Researcher: An aspartate in a target loop, hydrogen-bonded to the backbone of a nanobody's CDR2, marks this site on a HIT domain-containing protein.

The target is: MRYSKPIAESNPFTLDPRLAHDTLRLGALDLCDVLLFDDSRYDWVILVPRVADCVELLDLDADQQILLATEIKYISERLKQRQPSAKLNIGALGNVVSQLHVHILLRHPDDPAWPGPVWGHSPAQRHSNDSAAQRLADFREFLF

The starting nanobody is: EVQLVESGGGLVQAGGSLRLSCVASGIEIPASAMAWYRQPPGNERDWVATIGVLRIRYADSVKGRFTVSRDNAKNTLYLQMNSLEPEDTATYYCWDGLDEIWGQGTLVTVSS

Co-folded model of the target and the binder:
């Protein structure tokens, strides 16, 4: 069955509280909220499609899937323009937070988890308030 | 602090047109997405249109009749509404995706 995107989206989209708690808000793209994962060791963006009750990629309709892919590309290009030598990692892991969210992060051979995945490696090192403000301003400038 | 103020609502006969404005203060209107929503009397808030970083998108019910645009020099988002129908009656809200800020709304009433 094809799910059309209703005007009301029946229930308004709400960002999962755990994602909100663990991130800093950067802004919004056409489909997704754009978040910075609160770990000062990484340049780590999370995209969250503003679609109510969305758990899996297949819950997005075809136009939404294309738009999501386009937004992943947009974020990836902006990150790589800032650090051309870094390696991108892109993933969606829904076992703890089921709301669909896509991680896009830069990896370096010197980063703490290299060459393994960052998920499950070590506890996040959250930003100080001053560091958070500076990181948000910097990211907003080159992403938007 | 960022504030959004909608204006341009009012009473209009079916088939008519209105242009809504949303003026932002406290920040330049960024390339980050902005949107219009509406809340019909006694109903939930519905998405109307998004002027995004990459494209402009419209709800199916307004496509072809409504046009969203922005004027960065005036820090203003617009919604041009043509061929209005009684079902378009609602309070219209502006939304800023940078900080997730809502305006207070402007009432549009379309009489048959």
């Amino acid at each position: 069955m094809r799910y059309s995107k209703p005007i009301a989206e029946s229930n308004p989209f709400t960002l999962d509280p755990r994602l909100a708690h663990d991130t800093l808000r950067l802004g919004a793209l056409d489909l997704c909220d754009v978040l910075l994962f609160d770990d000062s060791r990484y340049d780590w963006v999370i995209l969250v499609p503003r679609v109510a009750d969305c758990v899996e990629l297949l819950d997005l309709d075809a136009d939404q899937q294309i738009l999501l892919a386009t937004e992943i590309k947009y974020i990836s290009e902006r990150l790589k323009q800032r650090q051309p030598s870094a390696k991108l990692n892109i993933g969606a892991l829904g076992n703890v937070v089921s709301q669909l969210h896509v991680h896009i992060l830069l990896r370096h051979p010197d980063d703490p988890a290299w060459p393994g995945p960052v998920w499950g490696h070590s506890p996040a090192q959250r930003h100080s308030n001053d560091s958070a403000a500076q990181r948000l301003a910097d990211f907003r400038e080159f992403l938007f | 602090e960022v504030q959004l103020v909608e204006s341009g609502g009012g009473l209009v006969q079916a088939g008519g047109s209105l242009r809504l404005s949303c003026v932002a203060s406290g920040i330049e209107i960024p390339a980050s997405a902005m949107a219009w929503y509406r809340q019909p009397p006694g109903n939930e808030r519905d998405w109307v249109a998004t002027i995004g970083v990459l494209r402009i998108r419209y709800a199916d019910s307004v496509k072809g009749r409504f046009t969203v645009s922005r004027d960065n020099a005036k820090n203003t988002l617009y919604l041009q509404m043509n061929s209005l129908e009684p079902e378009d009656t609602a309070t219209y809200y502006c939304w800023d995706g940078l900080d997730e800020i809502w305006g207070q709304g402007t009432l549009v009433t379309v009489s048959s």

Modeller: Every structure and outcome here is computed, and none is measured. Numbering runs sequentially along each chain, without an antibody scheme. That aspartate is target D30, which meets the backbone of binder V53, L54 and R55. CDR1 lies against target A28, L29 and F144, while CDR3 reaches target R25, A28, R50 and R140.

Researcher: Binder R57, in CDR2, rests against target L67. In what direction, if any, would R57L move binding?

Modeller: Upward, by prediction, so this becomes the working design. The pose shifts, L57 contacts target D30 and L67, and binder L54 also settles against D30. Leucine may be a better neighbour for the nonpolar L67.

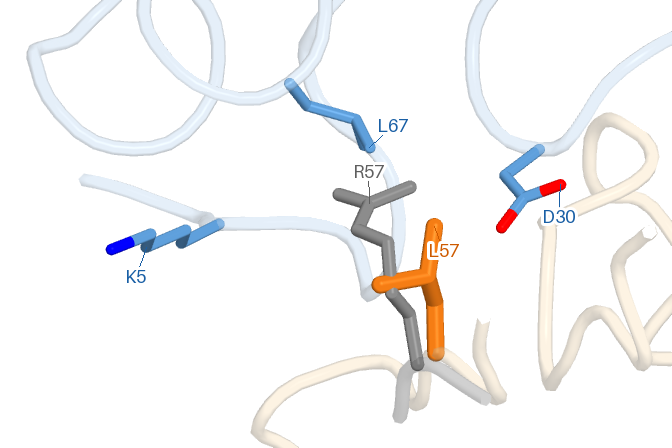
R57L near target K5, D30 and L67, with the old side chain gray, the new one orange and target residues blue. In every panel, a dashed line is a polar contact in that particular model; the discussion ignores those that don't recur across predictions.

Researcher: Binder E100, in CDR3, forms a salt bridge with target R25 but lies near the acidic D33. Briefly, E100R and binding?

Modeller: It impairs predicted binding and is dropped. R100 pairs with target D33 but brings positive charge beside R25, and binder L98 loses its backbone hydrogen bond to target R140. In this pose, the exchange apparently costs more than it returns.

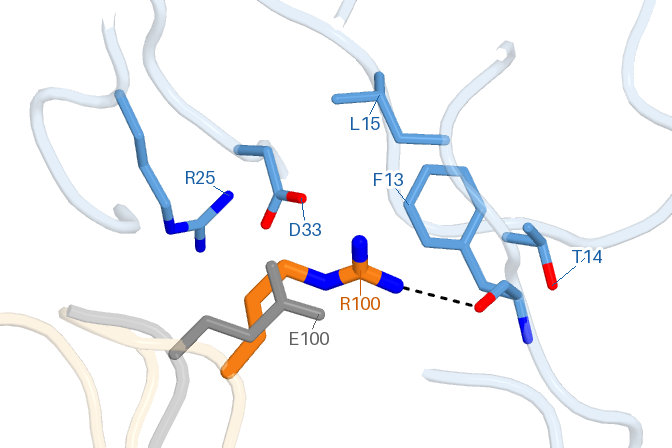
E100R with target F13, T14, L15, R25 and D33.

Researcher: Binder G52 grazes target D30, L57 contacts D30 and L67, G97 hydrogen-bonds through its backbone to R25 and A28, and D99 pairs with R140. What happens to affinity with G52L, L57A, G97S and D99I?

Modeller: Predicted affinity falls sharply, and the working design stands. No reliable pose emerges. Crowding at a former glycine or losing the salt bridge could contribute, but no single change can be blamed.

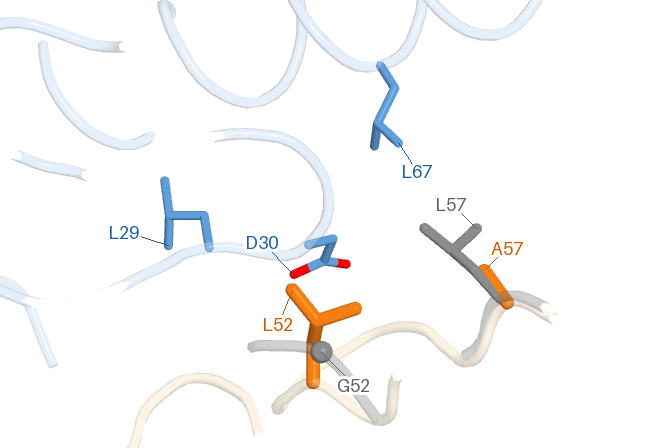
L57A and G52L, laid onto the earlier design's pose, with target L29, D30 and L67.

Researcher: Binder L54 lies against target D30 and Y74, its backbone bonded to D30. How would L54R change the interaction?

Modeller: It likely wouldn't, as modelled, and leucine stays. R54 gives up the packing but keeps the hydrogen bond, suggesting that the backbone matters more here than the side chain.

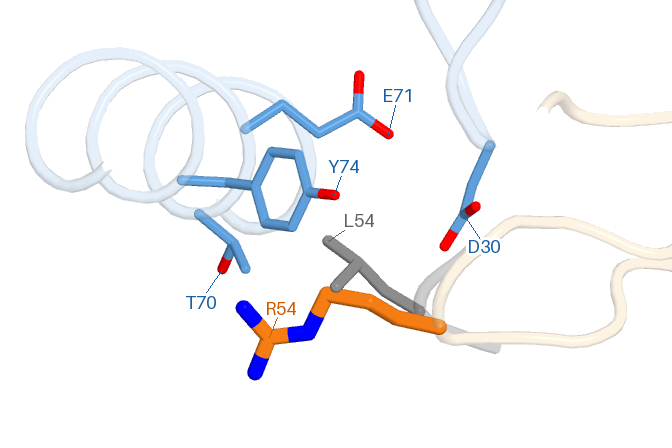
L54R with target D30, T70, E71 and Y74.

Researcher: Binder A33, in CDR1, pairs backbone to backbone with target A28 and nestles against A28 and L29. Is the A33R variant stronger or weaker than the working design?

Modeller: Much weaker, by prediction, so alanine remains. The binder cannot be placed with confidence. Arginine is probably too large for a spot where the backbones approach so closely.

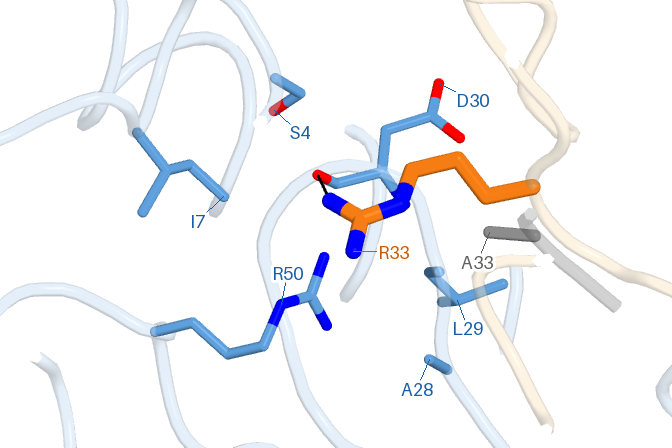
A33R with target S4, I7, A28, L29, D30 and R50.

Researcher: Binder P30 has no lasting contact, and A31 brushes target F144. Binder R55 touches target L67 and bonds to D30, while E100 pairs with R25. Are P30R, A31I, R55K and E100R together a gain or a loss?

Modeller: Seemingly a gain in computed binding, and all are carried forward. The pose shifts. Binder R30 pairs with target E141 and bonds to the R140 backbone. Binder I31 lies against target R140 and F144 and joins backbones with A28, while binder S32 loses its hold on A28 and F144. Binder K55 keeps only the D30 bond. Binder R100 meets target F13 and pairs with D33, despite nearby R25 and R50. Since E100R alone is unfavorable, the new CDR1 contacts may outweigh its cost, or the new pose may suit it.

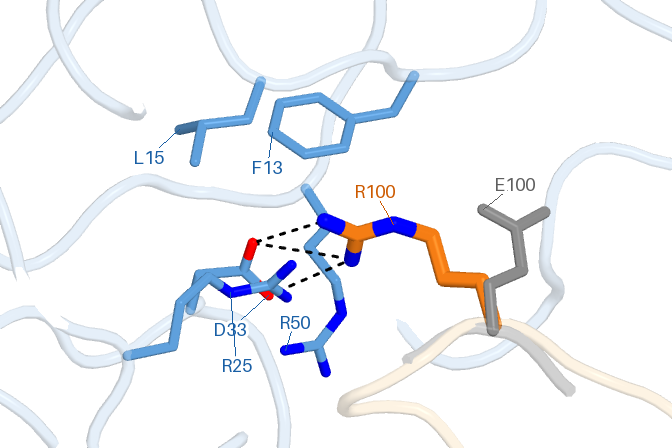
E100R, with the old binder laid onto the new pose, beside target F13, L15, R25, D33 and R50.

Researcher: Binder V53 contacts target L29, Y74 and F144, and L54 now contacts D30, E71 and Y74; both backbones bond to D30. Binder L57 skims target Y3 and S4. Which way, if any, would V53I, L54I and L57R move binding?

Modeller: Predicted binding stays about level, and the variant is set aside. Both isoleucines retain packing, but binder positions 53 to 55 lose their bonds to target D30, and binder R30 loses E141. New salt bridges may compensate: binder R57 pairs with target D30 while touching Y3, and binder D99 pairs with target R25.

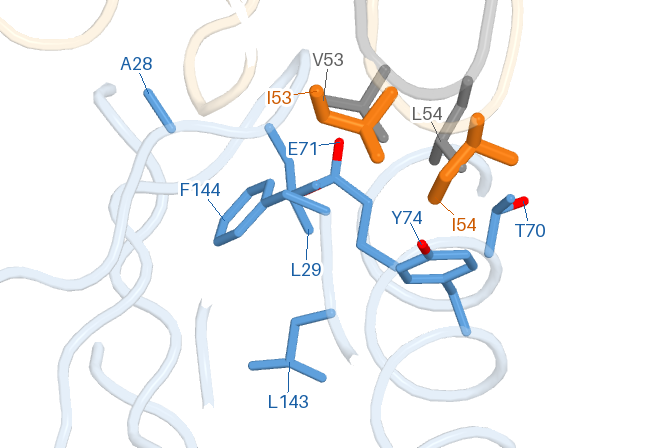
V53I and L54I with target A28, L29, T70, E71, Y74, L143 and F144.

Researcher: Binder L54 therefore still holds target D30, E71 and Y74. Briefly, L54I alone and binding?

Modeller: It impairs modelled binding, so L54 stays. I54 contacts target T70, E71 and Y74 but loses D30, and binder R30 again loses its salt bridge. Branching next to the backbone may disturb the loop's fit, a cost that the previous variant's other changes apparently offset.

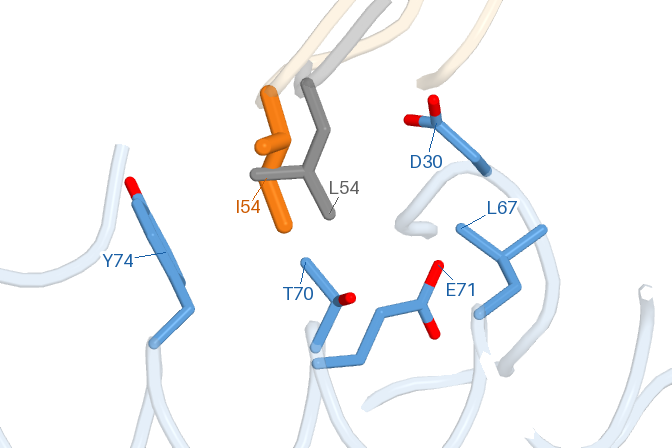
L54I with target D30, L67, T70, E71 and Y74.

Researcher: Binder R30 engages target R140 and E141, and L57 skims Y3 and S4. Binder L98, in CDR3, covers target R25 and G27, its backbone bonded to R25. What happens to affinity with R30E, L57I and L98S?

Modeller: Computed affinity falls steeply, and none is kept. E30 merely brushes target F144, I57 has no stable partner, and S98 keeps only the backbone bond. Glutamate may be repelled by target E141, and serine is probably too small to replace leucine's packing, though their effects cannot be separated.

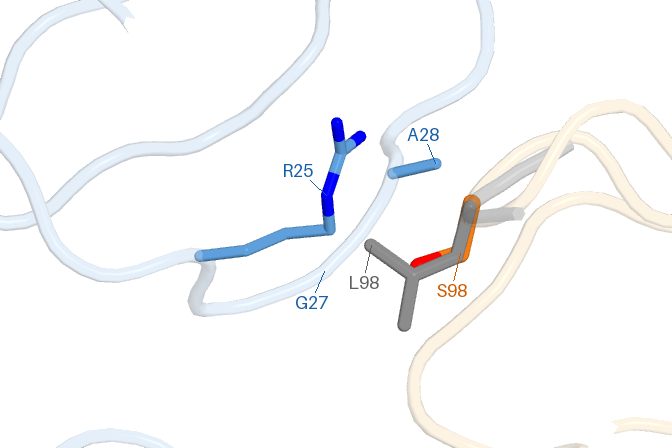
L98S with target R25, G27 and A28.

Researcher: Binder G52 grazes target D30, the K55 backbone bonds to it, and L98 covers R25 and G27. How would G52R, K55R and L98T change the interaction?

Modeller: They are predicted to weaken it greatly, so the working design is unchanged. There is no dependable pose to interpret. Both variants that enlarge G52 end this way, hinting at limited room, but both carry other changes.

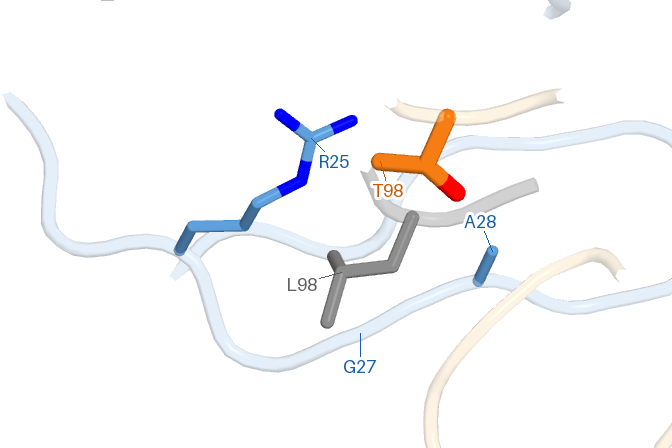
L98T with target R25, G27 and A28.

Researcher: Binder S32 lightly touches target A28, as L57 does Y3 and S4, and G97 does A28, D33 and R50. Is the variant with S32T, L57I and G97A stronger or weaker?

Modeller: Stronger, by prediction, and it becomes the working design. T32 and A97 keep the same faint contacts, and I57 skims target M1 and S4, so the contacts don't explain the gain. Less flexible residues might steady the loops.

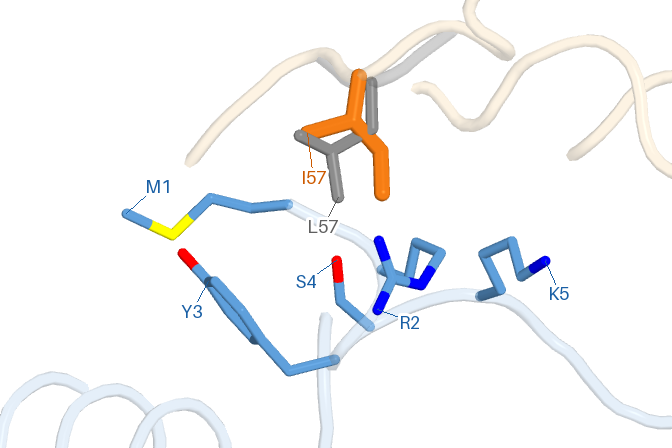
L57I with target M1, R2, Y3, S4 and K5.

Researcher: Binder T50, in CDR2, brushes target S4 and P6. In CDR3, W95 now has no regular partner, while L98 covers target R25, G27 and A28. Are T50N, W95F and L98W a gain or a loss?

Modeller: Seemingly a loss in predicted binding, so they are dropped. N50 bonds to the target's K5 backbone and touches I7, F95 meets I7 and A8, and W98 spans R25, L26 and G27. However, position 98 leaves target A28, and binder W47 leaves target K5. The added contacts may come at the expense of fit.

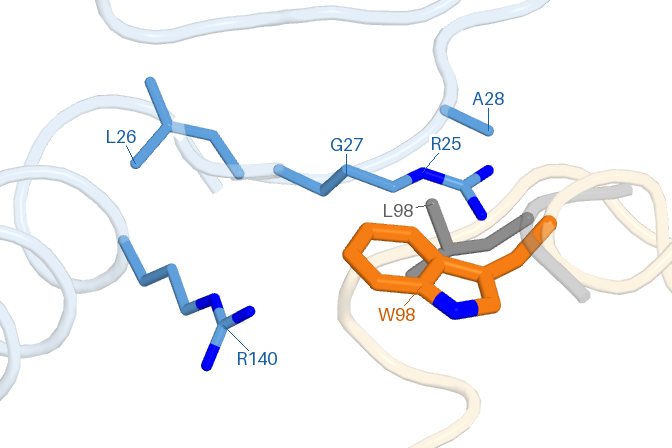
L98W with target R25, L26, G27, A28 and R140.

Researcher: Binder I31 lies against target R140 and F144, T50 brushes S4 and P6, and L54 holds D30, E71 and Y74. In what direction would I31S, T50E and L54F move binding?

Modeller: Downward, as computed, and the working design stands. F54 keeps leucine's contacts and adds target T70, but S31 loses R140, and E50 grazes the like-charged D30. Binder R30 and K55 lose hydrogen bonds to target R140 and Y3 respectively, and binder V53 leaves F144. A looser grip on the target's C-terminal end may contribute.

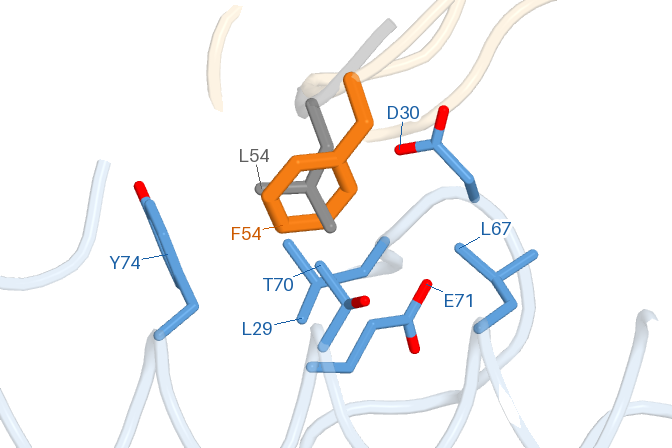
L54F with target L29, D30, L67, T70, E71 and Y74.

Researcher: Binder I31 contacts target A28, R140 and F144, I57 skims M1 and S4, and L98 covers R25, G27 and A28. Briefly, I31Y, I57H and L98E and binding?

Modeller: They impair predicted binding and are not kept. Y31 preserves its contacts, H57 meets target Y3, and E98 pairs with R140 but leaves G27 and A28. Binder R30 loses its bond to target R140, and binder V53 leaves Y74. The salt bridge may not repay those losses.

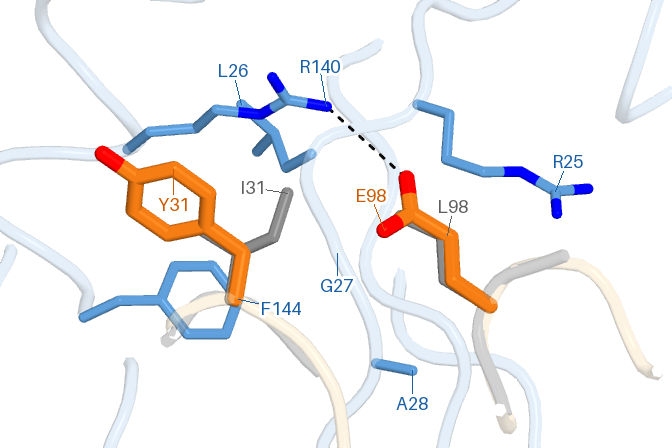
I31Y and L98E with target R25, L26, G27, A28, R140 and F144.

Researcher: Binder L54 still bonds to target D30 and leans on E71 and Y74. What happens to affinity with L54Q?

Modeller: Modelled affinity falls, so leucine remains. Q54 retains only target Y74, and binder positions 53 to 55 all lose their bonds to D30. Polarity alone is an unlikely cause, since arginine is tolerated in an earlier design. The lost backbone bonding fits better, and matches L54I.

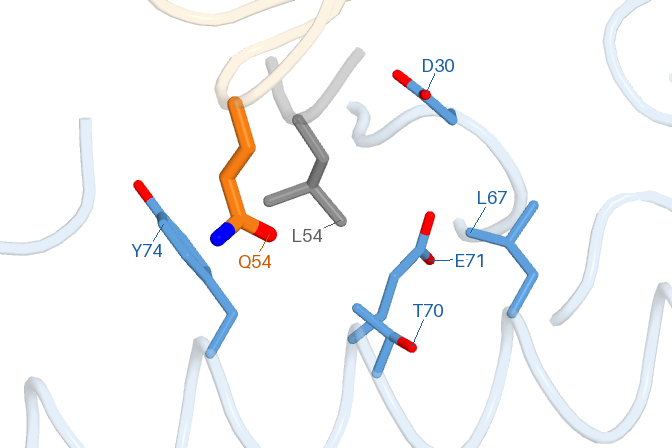
L54Q with target D30, L67, T70, E71 and Y74.

Researcher: Binder T32 grazes target A28, A35 in CDR1 has no lasting contact, L54 holds D30, E71 and Y74, and I57 skims M1 and S4. How would T32S, A35V, L54G and I57L change the interaction?

Modeller: They would weaken it greatly, by prediction, and are dropped. G54 and V35 have no stable partners, while S32 and L57 make only glancing contact. Binder V53 loses its bond to target D30, K55 its bond to Y3, and W47 its contact with K5. Glycine may leave CDR2 too mobile, though its effect is not isolated.

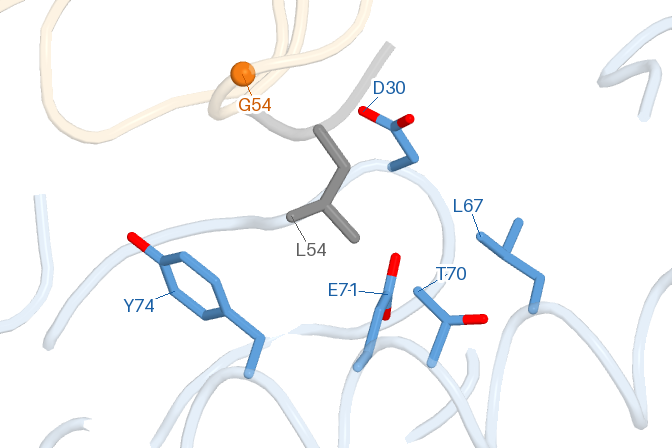
L54G with target D30, L67, T70, E71 and Y74.

Researcher: Which design is best overall?

Modeller: The one carrying P30R, A31I, S32T, R55K, R57I, G97A and E100R, which is predicted to bind far better than the start, with a confidently modelled interface.

Its sequence is: EVQLVESGGGLVQAGGSLRLSCVASGIEIRITAMAWYRQPPGNERDWVATIGVLKIIYADSVKGRFTVSRDNAKNTLYLQMNSLEPEDTATYYCWDALDRIWGQGTLVTVSS

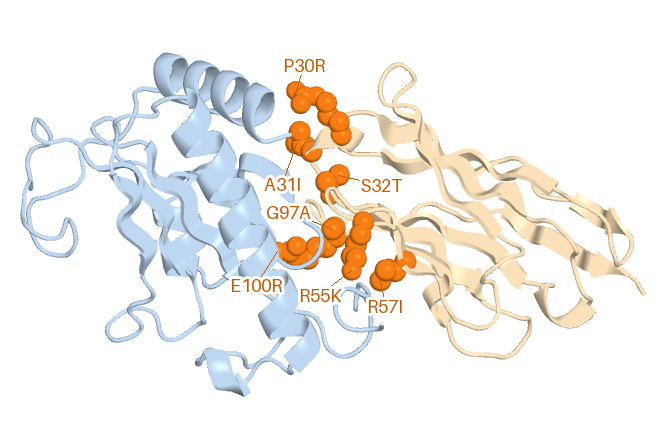
The whole final complex, with the target pale blue, the binder pale orange and side chains that differ from the start as orange spheres.

Researcher: What does this target want from a binder?

Modeller: The predictions favor backbone hydrogen bonds from binder positions 53 to 55 to target D30, from 31 and 33 to target A28, and from 98 to target R25. Around these they favor medium-sized nonpolar side chains: I31 against target R140 and F144, V53 against L29, Y74 and F144, L54 against E71 and Y74, and L98 along the R25 strand. Binder framework residues Y37, W47 and W102 add contacts with the target's N-terminal loop.

The favored design also pairs binder R30 with target E141 and binder R100 with target D33, although R100 appears in a gain only alongside other changes. The predictions argue against arginine at binder position 33 and replacements at 54 that break the D30 bond. More tentatively, because the evidence comes from combined changes, they disfavor bulk at 52, an acid at 30, and moving away from I31 or L98.